# A nanobody interface with a pyridoxamine 5'-phosphate oxidase domain protein

The starting design was a 118-residue nanobody (VHH) that sat with all three CDRs and part of its framework against the target, a pyridoxamine 5'-phosphate oxidase N-terminal domain-containing protein from Eubacteriales. All structures and outcomes described here were computed with a structural model and, though plausible, remain unverified.

Target sequence: MKNLENVKKLFQDRESVKIFSTVSKEGEIHSIVAGSIMVIDDDTMAVAEVFMNTTCANLENNNKAALLAVKGMESYLVNATMQKRHTDGQLYDNVAKQFAAMNMQIKSVITFTIDKIYDESAGPNGGKQLF

Starting design: QVQLQESGGGLVQAGGSLRLSCAASGSISQILGEGWYRQAPGKEREFVAAIFSTGMKRYADSVKGRFTISRDNAKNTVYLQMNSLKPEDTAVYYCAVLLFLDDVKLYWGQGTQVTVSS

The two are predicted to dock like this:
């Protein structure tokens, strides 16, 4: 998210609500609240998988996802494509070790390429594509 | 560069209560969770409680029902309410923060002593 510091800030804000949406093979939209979103770099986001059975089943069939952050009247939508669901390797091993130290087992780390970003804030700029 | 400041430790009689606080400052964006650990003399540091960014809470079996973890996001502060304290709860209590900066890491406070007398 180069030059989109407000988008990064909202996704990193502890008080924002983060919604993670996927699509089933039948075209049904499934949304969950996700709290383990990491902004890896300008092009990449990640999520640690704890309780995401339907979400992950959807991603295995359709690798498109939407990530929405909301706080008050401010909101940003990220359309993304799953890169990989990591169940081994250095990224997974490190993240899993750290969550396990806090008595939380994760199933995977899922990485996403950022495709598009929209400003969904209430006001005149609502719906504007930023990236 | 995260800084963690614990407070609220002290001496208390068995059956009593204490409330520990841990204030986080510095580079604290992307906090994934906060927690408490403790270390008694001659023992390994052990997990006590955690609260994750989702609001999900985890407790060691030895403290369930007696300890409550909570947080105040506006103050970047996590709390541990310790009730019905026992002599075996005597330890140095450490605050920990699970943080993403360039990697996911646990960051530790310096600890606060809790002593429970019989």
């Amino acid at each position: 998210m180069k030059n989109l510091e407000n988008v990064k800030k909202l996704f990193q804000d502890r008080e924002s609500v983060k919604i993670f949406s996927t699509v089933s093979k039948e075209g049904e939209i499934h949304s969950i609240v996700a709290g383990s979103i990491m902004v890896i770099d300008d092009d990449t986001m990640a999520v640690a998988e704890v309780f995401m059975n339907t979400t992950c089943a959807n991603l295995e069939n359709n690798n498109k996802a939407a990530l929405l952050a909301v706080k008050g009247m401010e909101s940003y939508l990220v359309n993304a494509t799953m890169q990989k669901r990591h169940t081994d390797g250095q990224l997974y091993d490190n993240v899993a070790k750290q969550f396990a130290a806090m008595n939380m087992q994760i199933k995977s780390v899922i990485t996403f390429t950022i495709d598009k970003i929209y400003d969904e804030s209430a006001g005149p700029n609502g719906g504007k594509q930023l990236f | 560069q995260v800084q963690l400041q614990e407070s609220g430790g002290g001496l208390v009689q068995a059956g009593g209560s204490l409330r520990l606080s841990c204030a986080a400052s510095g580079s604290i964006s992307q906090i994934l969770g906060e927690g408490w650990y403790r270390q008694a003399p001659g023992k390994e540091r052990e997990f006590v409680a955690a609260i994750f960014s989702t609001g999900m809470k985890r407790y060691a079996d030895s403290v369930k029902g007696r300890f409550t973890i909570s947080r105040d996001n506006a103050k970047n502060t996590v709390y541990l309410q310790m009730n019905s304290l026992k002599p075996e709860d005597t330890a140095v209590y450490y605050c920990a923060v699970l943080l993403f900066l360039d990697d996911v890491k646990l960051y530790w406070g310096q600890g606060t002593q809790v002593t429970v007398s019989s």

Numbering runs sequentially along each chain, without an antibody scheme. Binder F47, A50, F52, L98 and L106 surrounded target M102. CDR1 reached target Q12, R14 and M38, CDR2 met the target loop at N103 and M104, and CDR3 spanned a target helix (N94 to M102) and strand (M38 and I40). Each set of swaps was made in the working design, meaning the best one so far.

## CDR1 and CDR3 at the target helix

The first design carried G33A, at a CDR1 glycine that only grazed target M102. Following this swap, the binder was predicted to bind more strongly, and it became the working design. A33 rested against the methionine, suggesting that its methyl group filled a small hydrophobic gap.

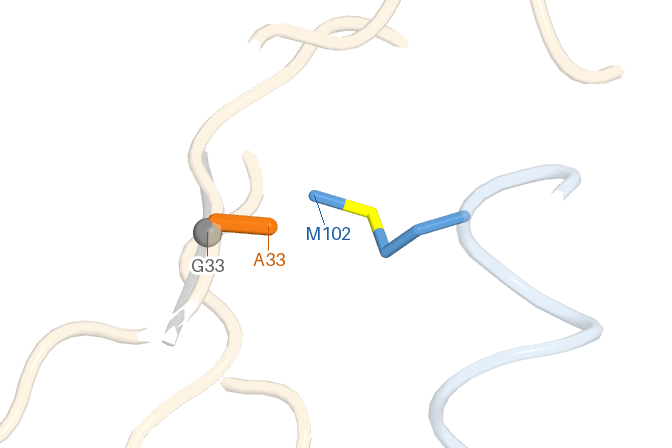
G33A beside target M102, with the old residue in gray, the new one in orange and the target in blue. Each close-up shows one of several predicted models, with close polar atoms joined by dashes; the description keeps to bonds found in a majority of the models.

D102G, D103S and V104A altered CDR3. Binder D102 had no stable contact, D103 brushed target N94, and V104 lay against target V95 and Q98 while its backbone hydrogen-bonded to N94. For this variant, predicted affinity rose, and all three swaps were kept. A104 preserved the valine's contacts and binder F100 reached target L91, although binder L106 lost its backbone bond to target Q98. Removing two poorly engaged charges may have helped, but no swap was isolated.

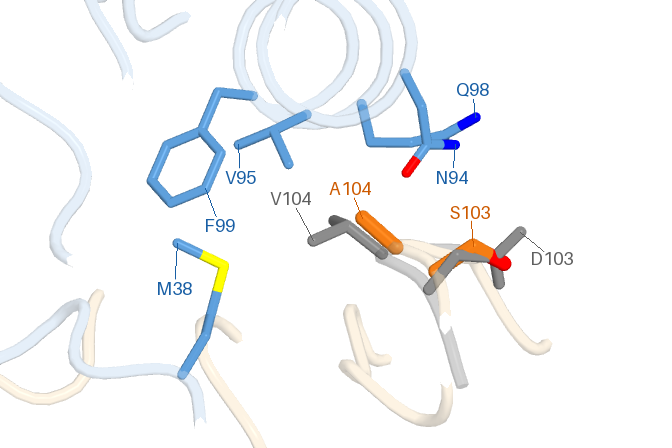
V104A and D103S near target N94, V95 and Q98.

## The surface from target R14 to M104

L32H, R58L and L98M touched all three CDRs. Binder L32 had contacted target S36, M38 and F99, and L98 had contacted target Q98, F99 and M102. Binder R58 had lain along target N103 and M104, hydrogen-bonding to the N103 backbone. According to the prediction, this variant bound far worse than the working design, and it was dropped. It could not be placed reliably, so its contacts were unknown. A polar histidine among hydrophobic residues and loss of the arginine's bond were both plausible causes.

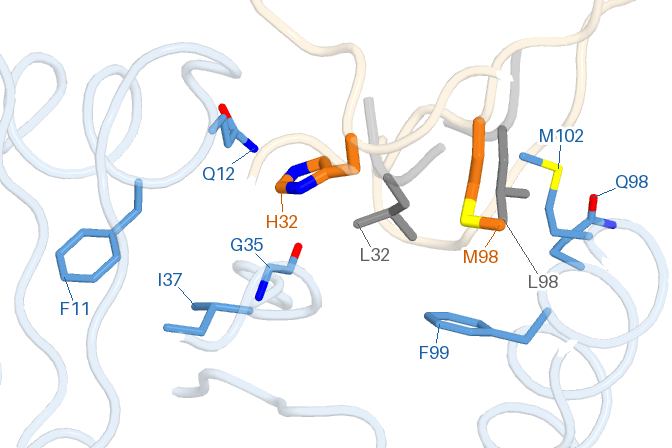
L32H and L98M with target I37, Q98, F99 and M102.

E34Q, R58H and L106W replaced a glutamate salt-bridged to target R14, the arginine at target N103 and a leucine against target M102. Per the model, these swaps probably lowered affinity, and they were not kept. Q34 hydrogen-bonded to target R14, H58 to the target M102 backbone, and W106 to the target Q98 backbone. However, binder L32, A33 and F47 parted from target F99, M102 and N103, respectively, so lost packing may have outweighed the new bonds.

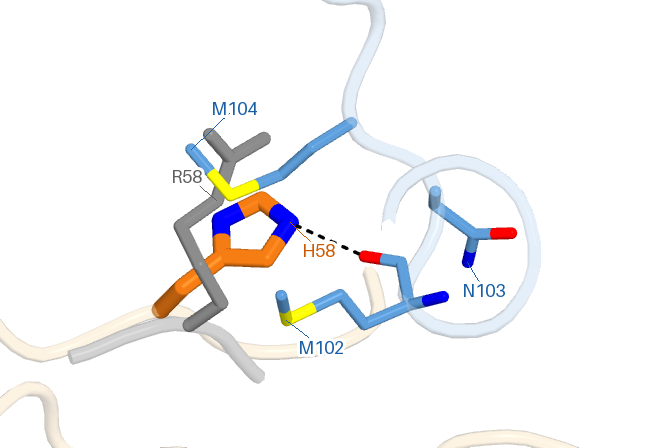
R58H beside target M102, N103 and M104.

L32E, E34N and S103P changed the leucine against target M38 and F99, the partner of target R14, and a serine skimming target N94. Introduced into the binder, they gave a severely compromised predicted affinity and were discarded. No dependable pose emerged. Burying a carboxylate at the leucine's hydrophobic site was a likely, though not isolated, cost.

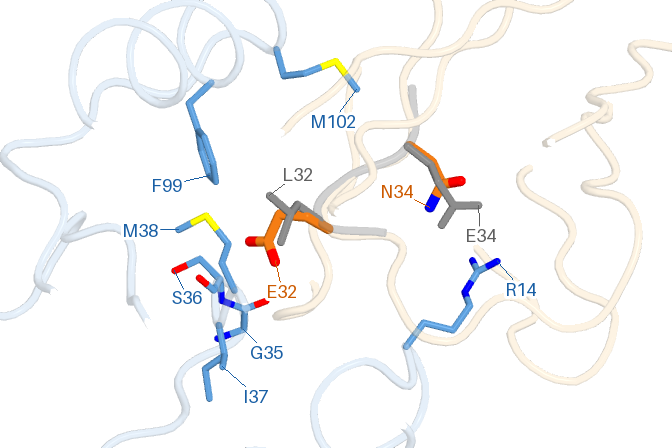
L32E and E34N laid onto the earlier design's pose, with target R14, M38 and F99.

## The target strand and adjoining helix

Q30N, F100L and L106M came together. Binder Q30 had lain against target Q12, with their backbones hydrogen-bonded, F100 had covered target M38, I40 and L91, and L106 had met target M102. Following these swaps, the binder was predicted to bind much more weakly, and the working design stood. N30 and M106 kept the old contacts, but L100 touched only target S36 and M38, while binder L32 left target M38 and F52 left target F99. Leucine probably could not span the surface that the ring had covered.

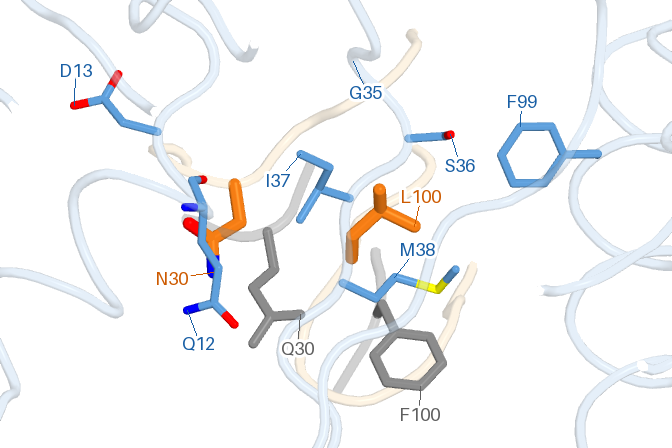
F100L and Q30N with target Q12, S36 and M38.

F52V, R58I and A104S replaced a ring against target F99, M102 and M104, the arginine at target N103, and the alanine against target V95 and Q98. For this variant, computed affinity fell steeply, and it was set aside. Its placement was uncertain. The shorter, branched CDR2 side chains may have left the target methionines poorly covered, although the serine could also have contributed.

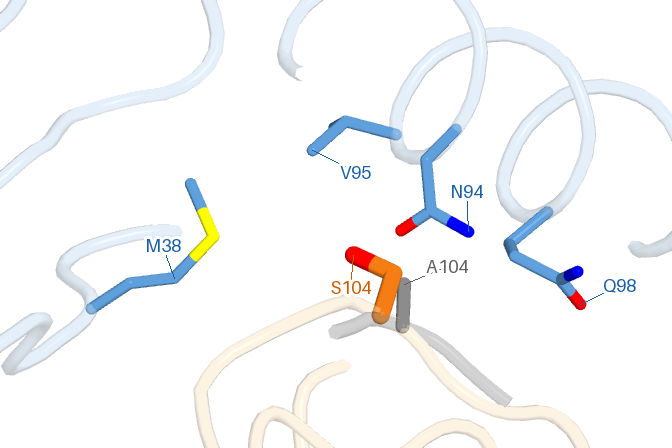
A104S near target M38, N94, V95 and Q98.

A104G alone removed the methyl group facing target V95 and Q98. According to the prediction, this variant bound worse than the working design, so alanine stayed. G104 only brushed target Q98 and lost the backbone bond to target N94, while binder L32 and L98 lost target M38 and F99, respectively. A side chain here probably supplied packing and helped restrain the loop.

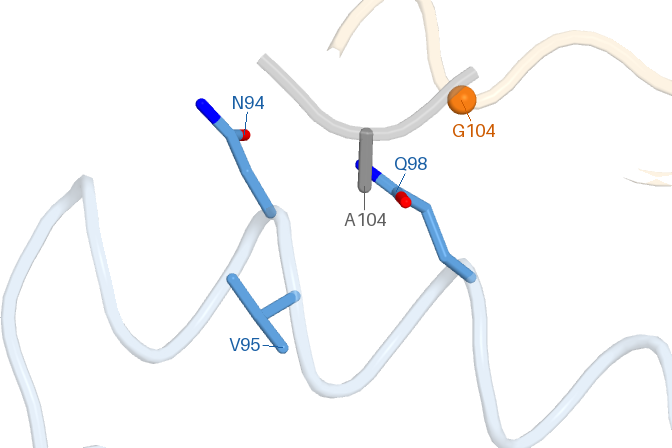
A104G beside target N94, V95 and Q98.

## CDR1 at target Q12 and R14

S29H replaced a serine resting against target Q12. Per the model, the swap probably left affinity about unchanged, and it was not adopted. H29 made only glancing contact with that glutamine, suggesting that this edge position contributed little.

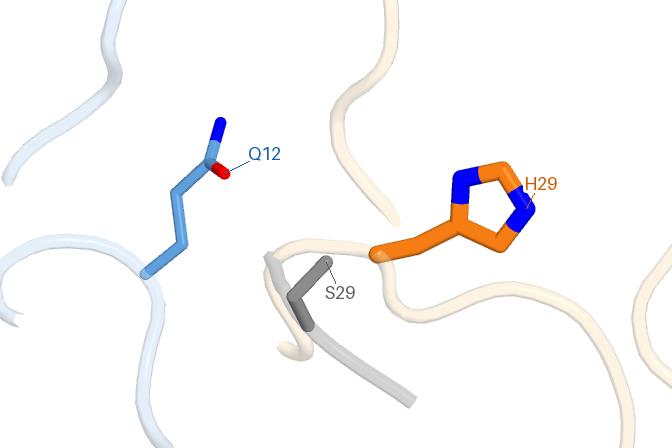
S29H beside target Q12.

I28L, S29D and E34M changed an isoleucine grazing target R14, the serine at target Q12 and the glutamate paired with target R14. Introduced into the binder, they gave an improved predicted affinity and entered the working design. L28 had no stable contact, D29 brushed target Q12, and M34 lightly touched target R14 and M102. Binder S53 lost its bond to the target G35 backbone, and F100 lost target L91. These contacts did not explain the gain, but the salt bridge appeared dispensable in this combination.

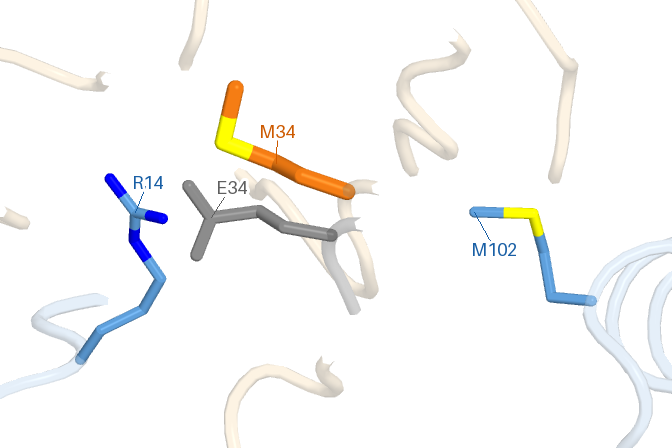
E34M with target R14 and M102.

Q30N alone shortened the side chain lying against target Q12. Following this swap, the binder was predicted to bind more weakly, so glutamine stayed. N30 kept that contact and added a bond between the backbones, and the contacts with target G35 and L91 returned at binder S53 and F100. Only binder T54 lost its partner, target G35, leaving the decline without a clear structural explanation.

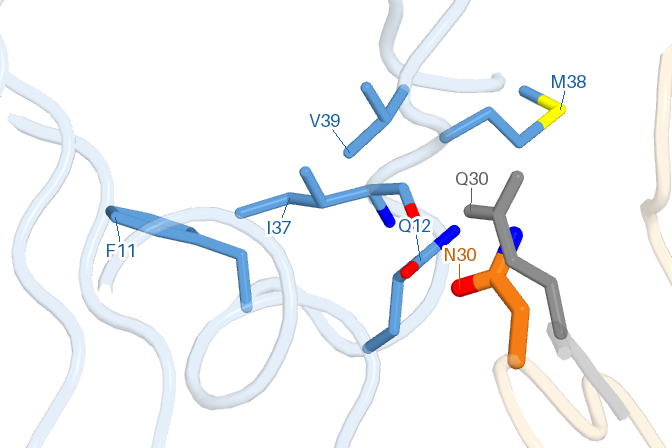
Q30N near target F11, Q12 and I37.

## Hydrophobic patches around target M38 and M104

Q30N, M56S and F100L altered the glutamine at target Q12, a methionine against target F51 and M104, and the ring over target M38 and I40. For this variant, predicted affinity fell far below that of the working design, which was retained. No trustworthy pose was obtained. Trimming side chains at two hydrophobic patches probably removed too much packing.

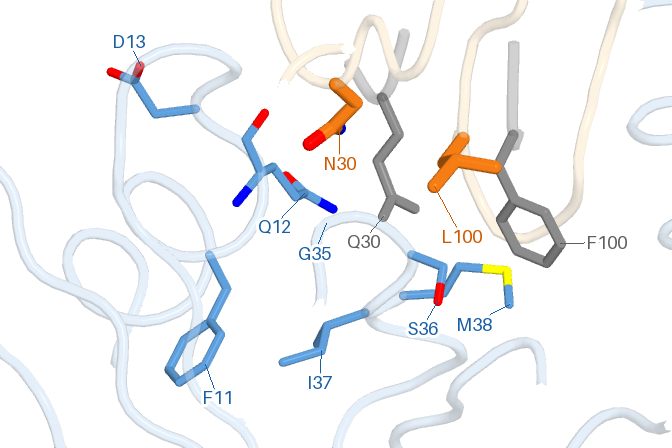
Q30N and F100L with target Q12, S36 and M38.

F100L alone replaced the ring over target M38 and I40. According to the prediction, this variant bound far worse, and phenylalanine stayed. Its contacts could not be assigned with confidence. This swap was thus sufficient for a large loss, suggesting that the strand called for the ring's reach and flat shape as well as hydrophobicity.

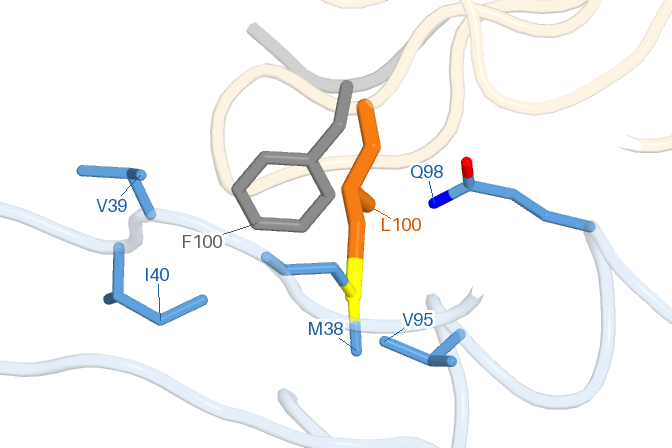
F100L near target M38, I40 and V95.

Q30N, M56S and K57T changed the glutamine at target Q12, the methionine at target F51 and M104, and a lysine with no lasting contact. Per the model, these swaps probably lowered affinity greatly, and none was kept. N30 still met target Q12, but neither S56 nor T57 engaged the target. The loss exceeded that from Q30N alone, plausibly because the methionine's packing was gone, though K57T could not be excluded.

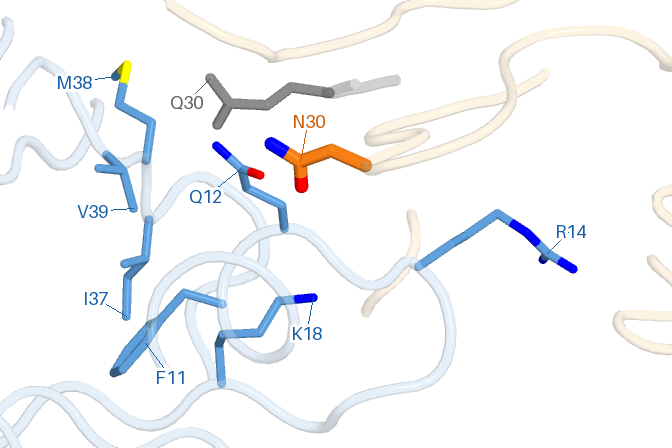
Q30N with target F11, Q12 and R14.

G35E, T54N and F100Y replaced a binder glycine skimming target M102, a threonine against the target's own G35, and the ring over target M38 and I40. Introduced together, they gave a badly compromised predicted affinity and were rejected. The model did not settle on a pose. A charge near the enclosed target methionine, or a hydroxyl at the hydrophobic strand, may have been hard to accommodate.

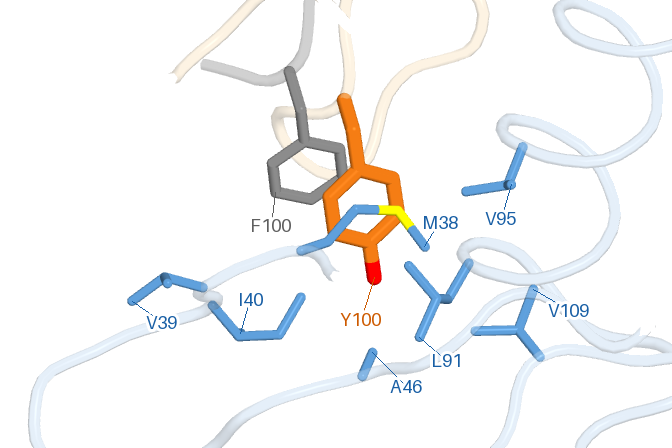
F100Y laid onto the earlier design's pose, with target M38, I40 and L91.

## Side chains around target F99

I31E, L98I and A104F changed an isoleucine against target R14, the leucine at target Q98, F99 and M102, and the alanine at target V95 and Q98. Following these swaps, the binder was predicted to bind far more weakly, and they were dropped. E31 only grazed target R14 despite its opposite charge, and I98 lost target F99. F104 reached target M38 as binder L32 lost it, so the bulky ring may have displaced existing packing.

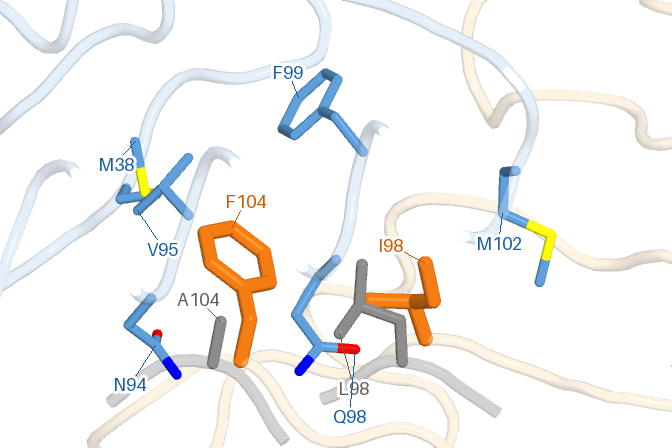
A104F and L98I with target M38, V95, Q98 and F99.

F52V, M56I and R58Y replaced three CDR2 side chains that converged on target M104 and between them also met target F51, F99, M102 and N103. For this variant, modelled affinity fell sharply, leaving the working design unchanged. V52 kept only target M104, I56 disengaged, and Y58 met target F51 and M104 without bonding to target N103. The tyrosine apparently could not make up for the lost packing and hydrogen bond.

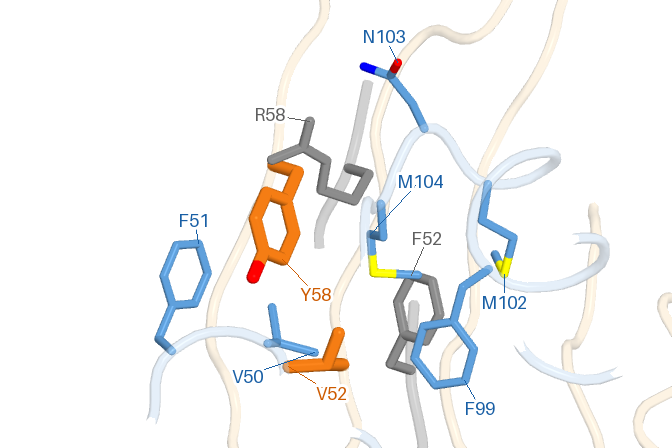
R58Y and F52V with target F51, F99, M102, N103 and M104.

L32V shortened the leucine bridging target M38 and F99. According to the prediction, this variant bound far worse than the working design, and leucine stayed. V32 reached only target F99, while binder I31 lost its contact with target R14 and N73 lost its hydrogen bond there. Valine was probably too short to link strand and helix, letting the neighboring contacts shift.

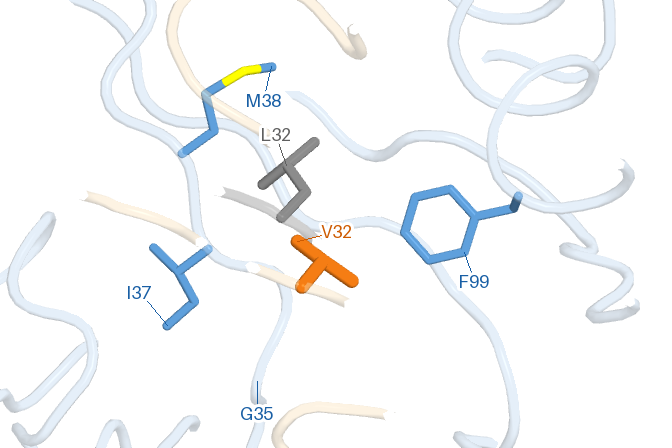
L32V near target G35, I37, M38 and F99.

## The whole interface

The best design carried I28L, S29D, G33A, E34M, D102G, D103S and V104A. It was predicted to bind far better than the starting design, with a confidently modelled interface.

Final design: QVQLQESGGGLVQAGGSLRLSCAASGSLDQILAMGWYRQAPGKEREFVAAIFSTGMKRYADSVKGRFTISRDNAKNTVYLQMNSLKPEDTAVYYCAVLLFLGSAKLYWGQGTQVTVSS

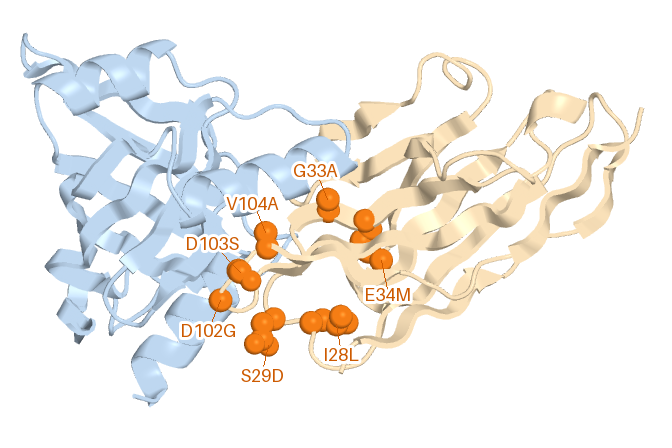
The final complex, with the target in pale blue, the binder in pale orange and side chains that differ from the start as orange spheres.

The predictions favored close hydrophobic packing over target M38, I40, F99, M102 and M104. Single swaps gave the firmest guidance on the binder: phenylalanine at 100 to cover the strand, leucine at 32 to bridge strand and helix, alanine over glycine at 33 and 104, and glutamine over asparagine at 30. Combined swaps suggested, less certainly, keeping the binder's aromatic F52, its hydrophobic M56 and L98, and R58 with its bond to the target backbone. Binder position 29 was permissive, and the salt bridge from position 34 was not required.

The predictions disfavored shortening the binder's central hydrophobic side chains and, on evidence from combinations only, placing polar or charged groups among them or a bulky ring at binder position 104. Designs that gained hydrogen bonds while giving up packing were also predicted to bind more weakly.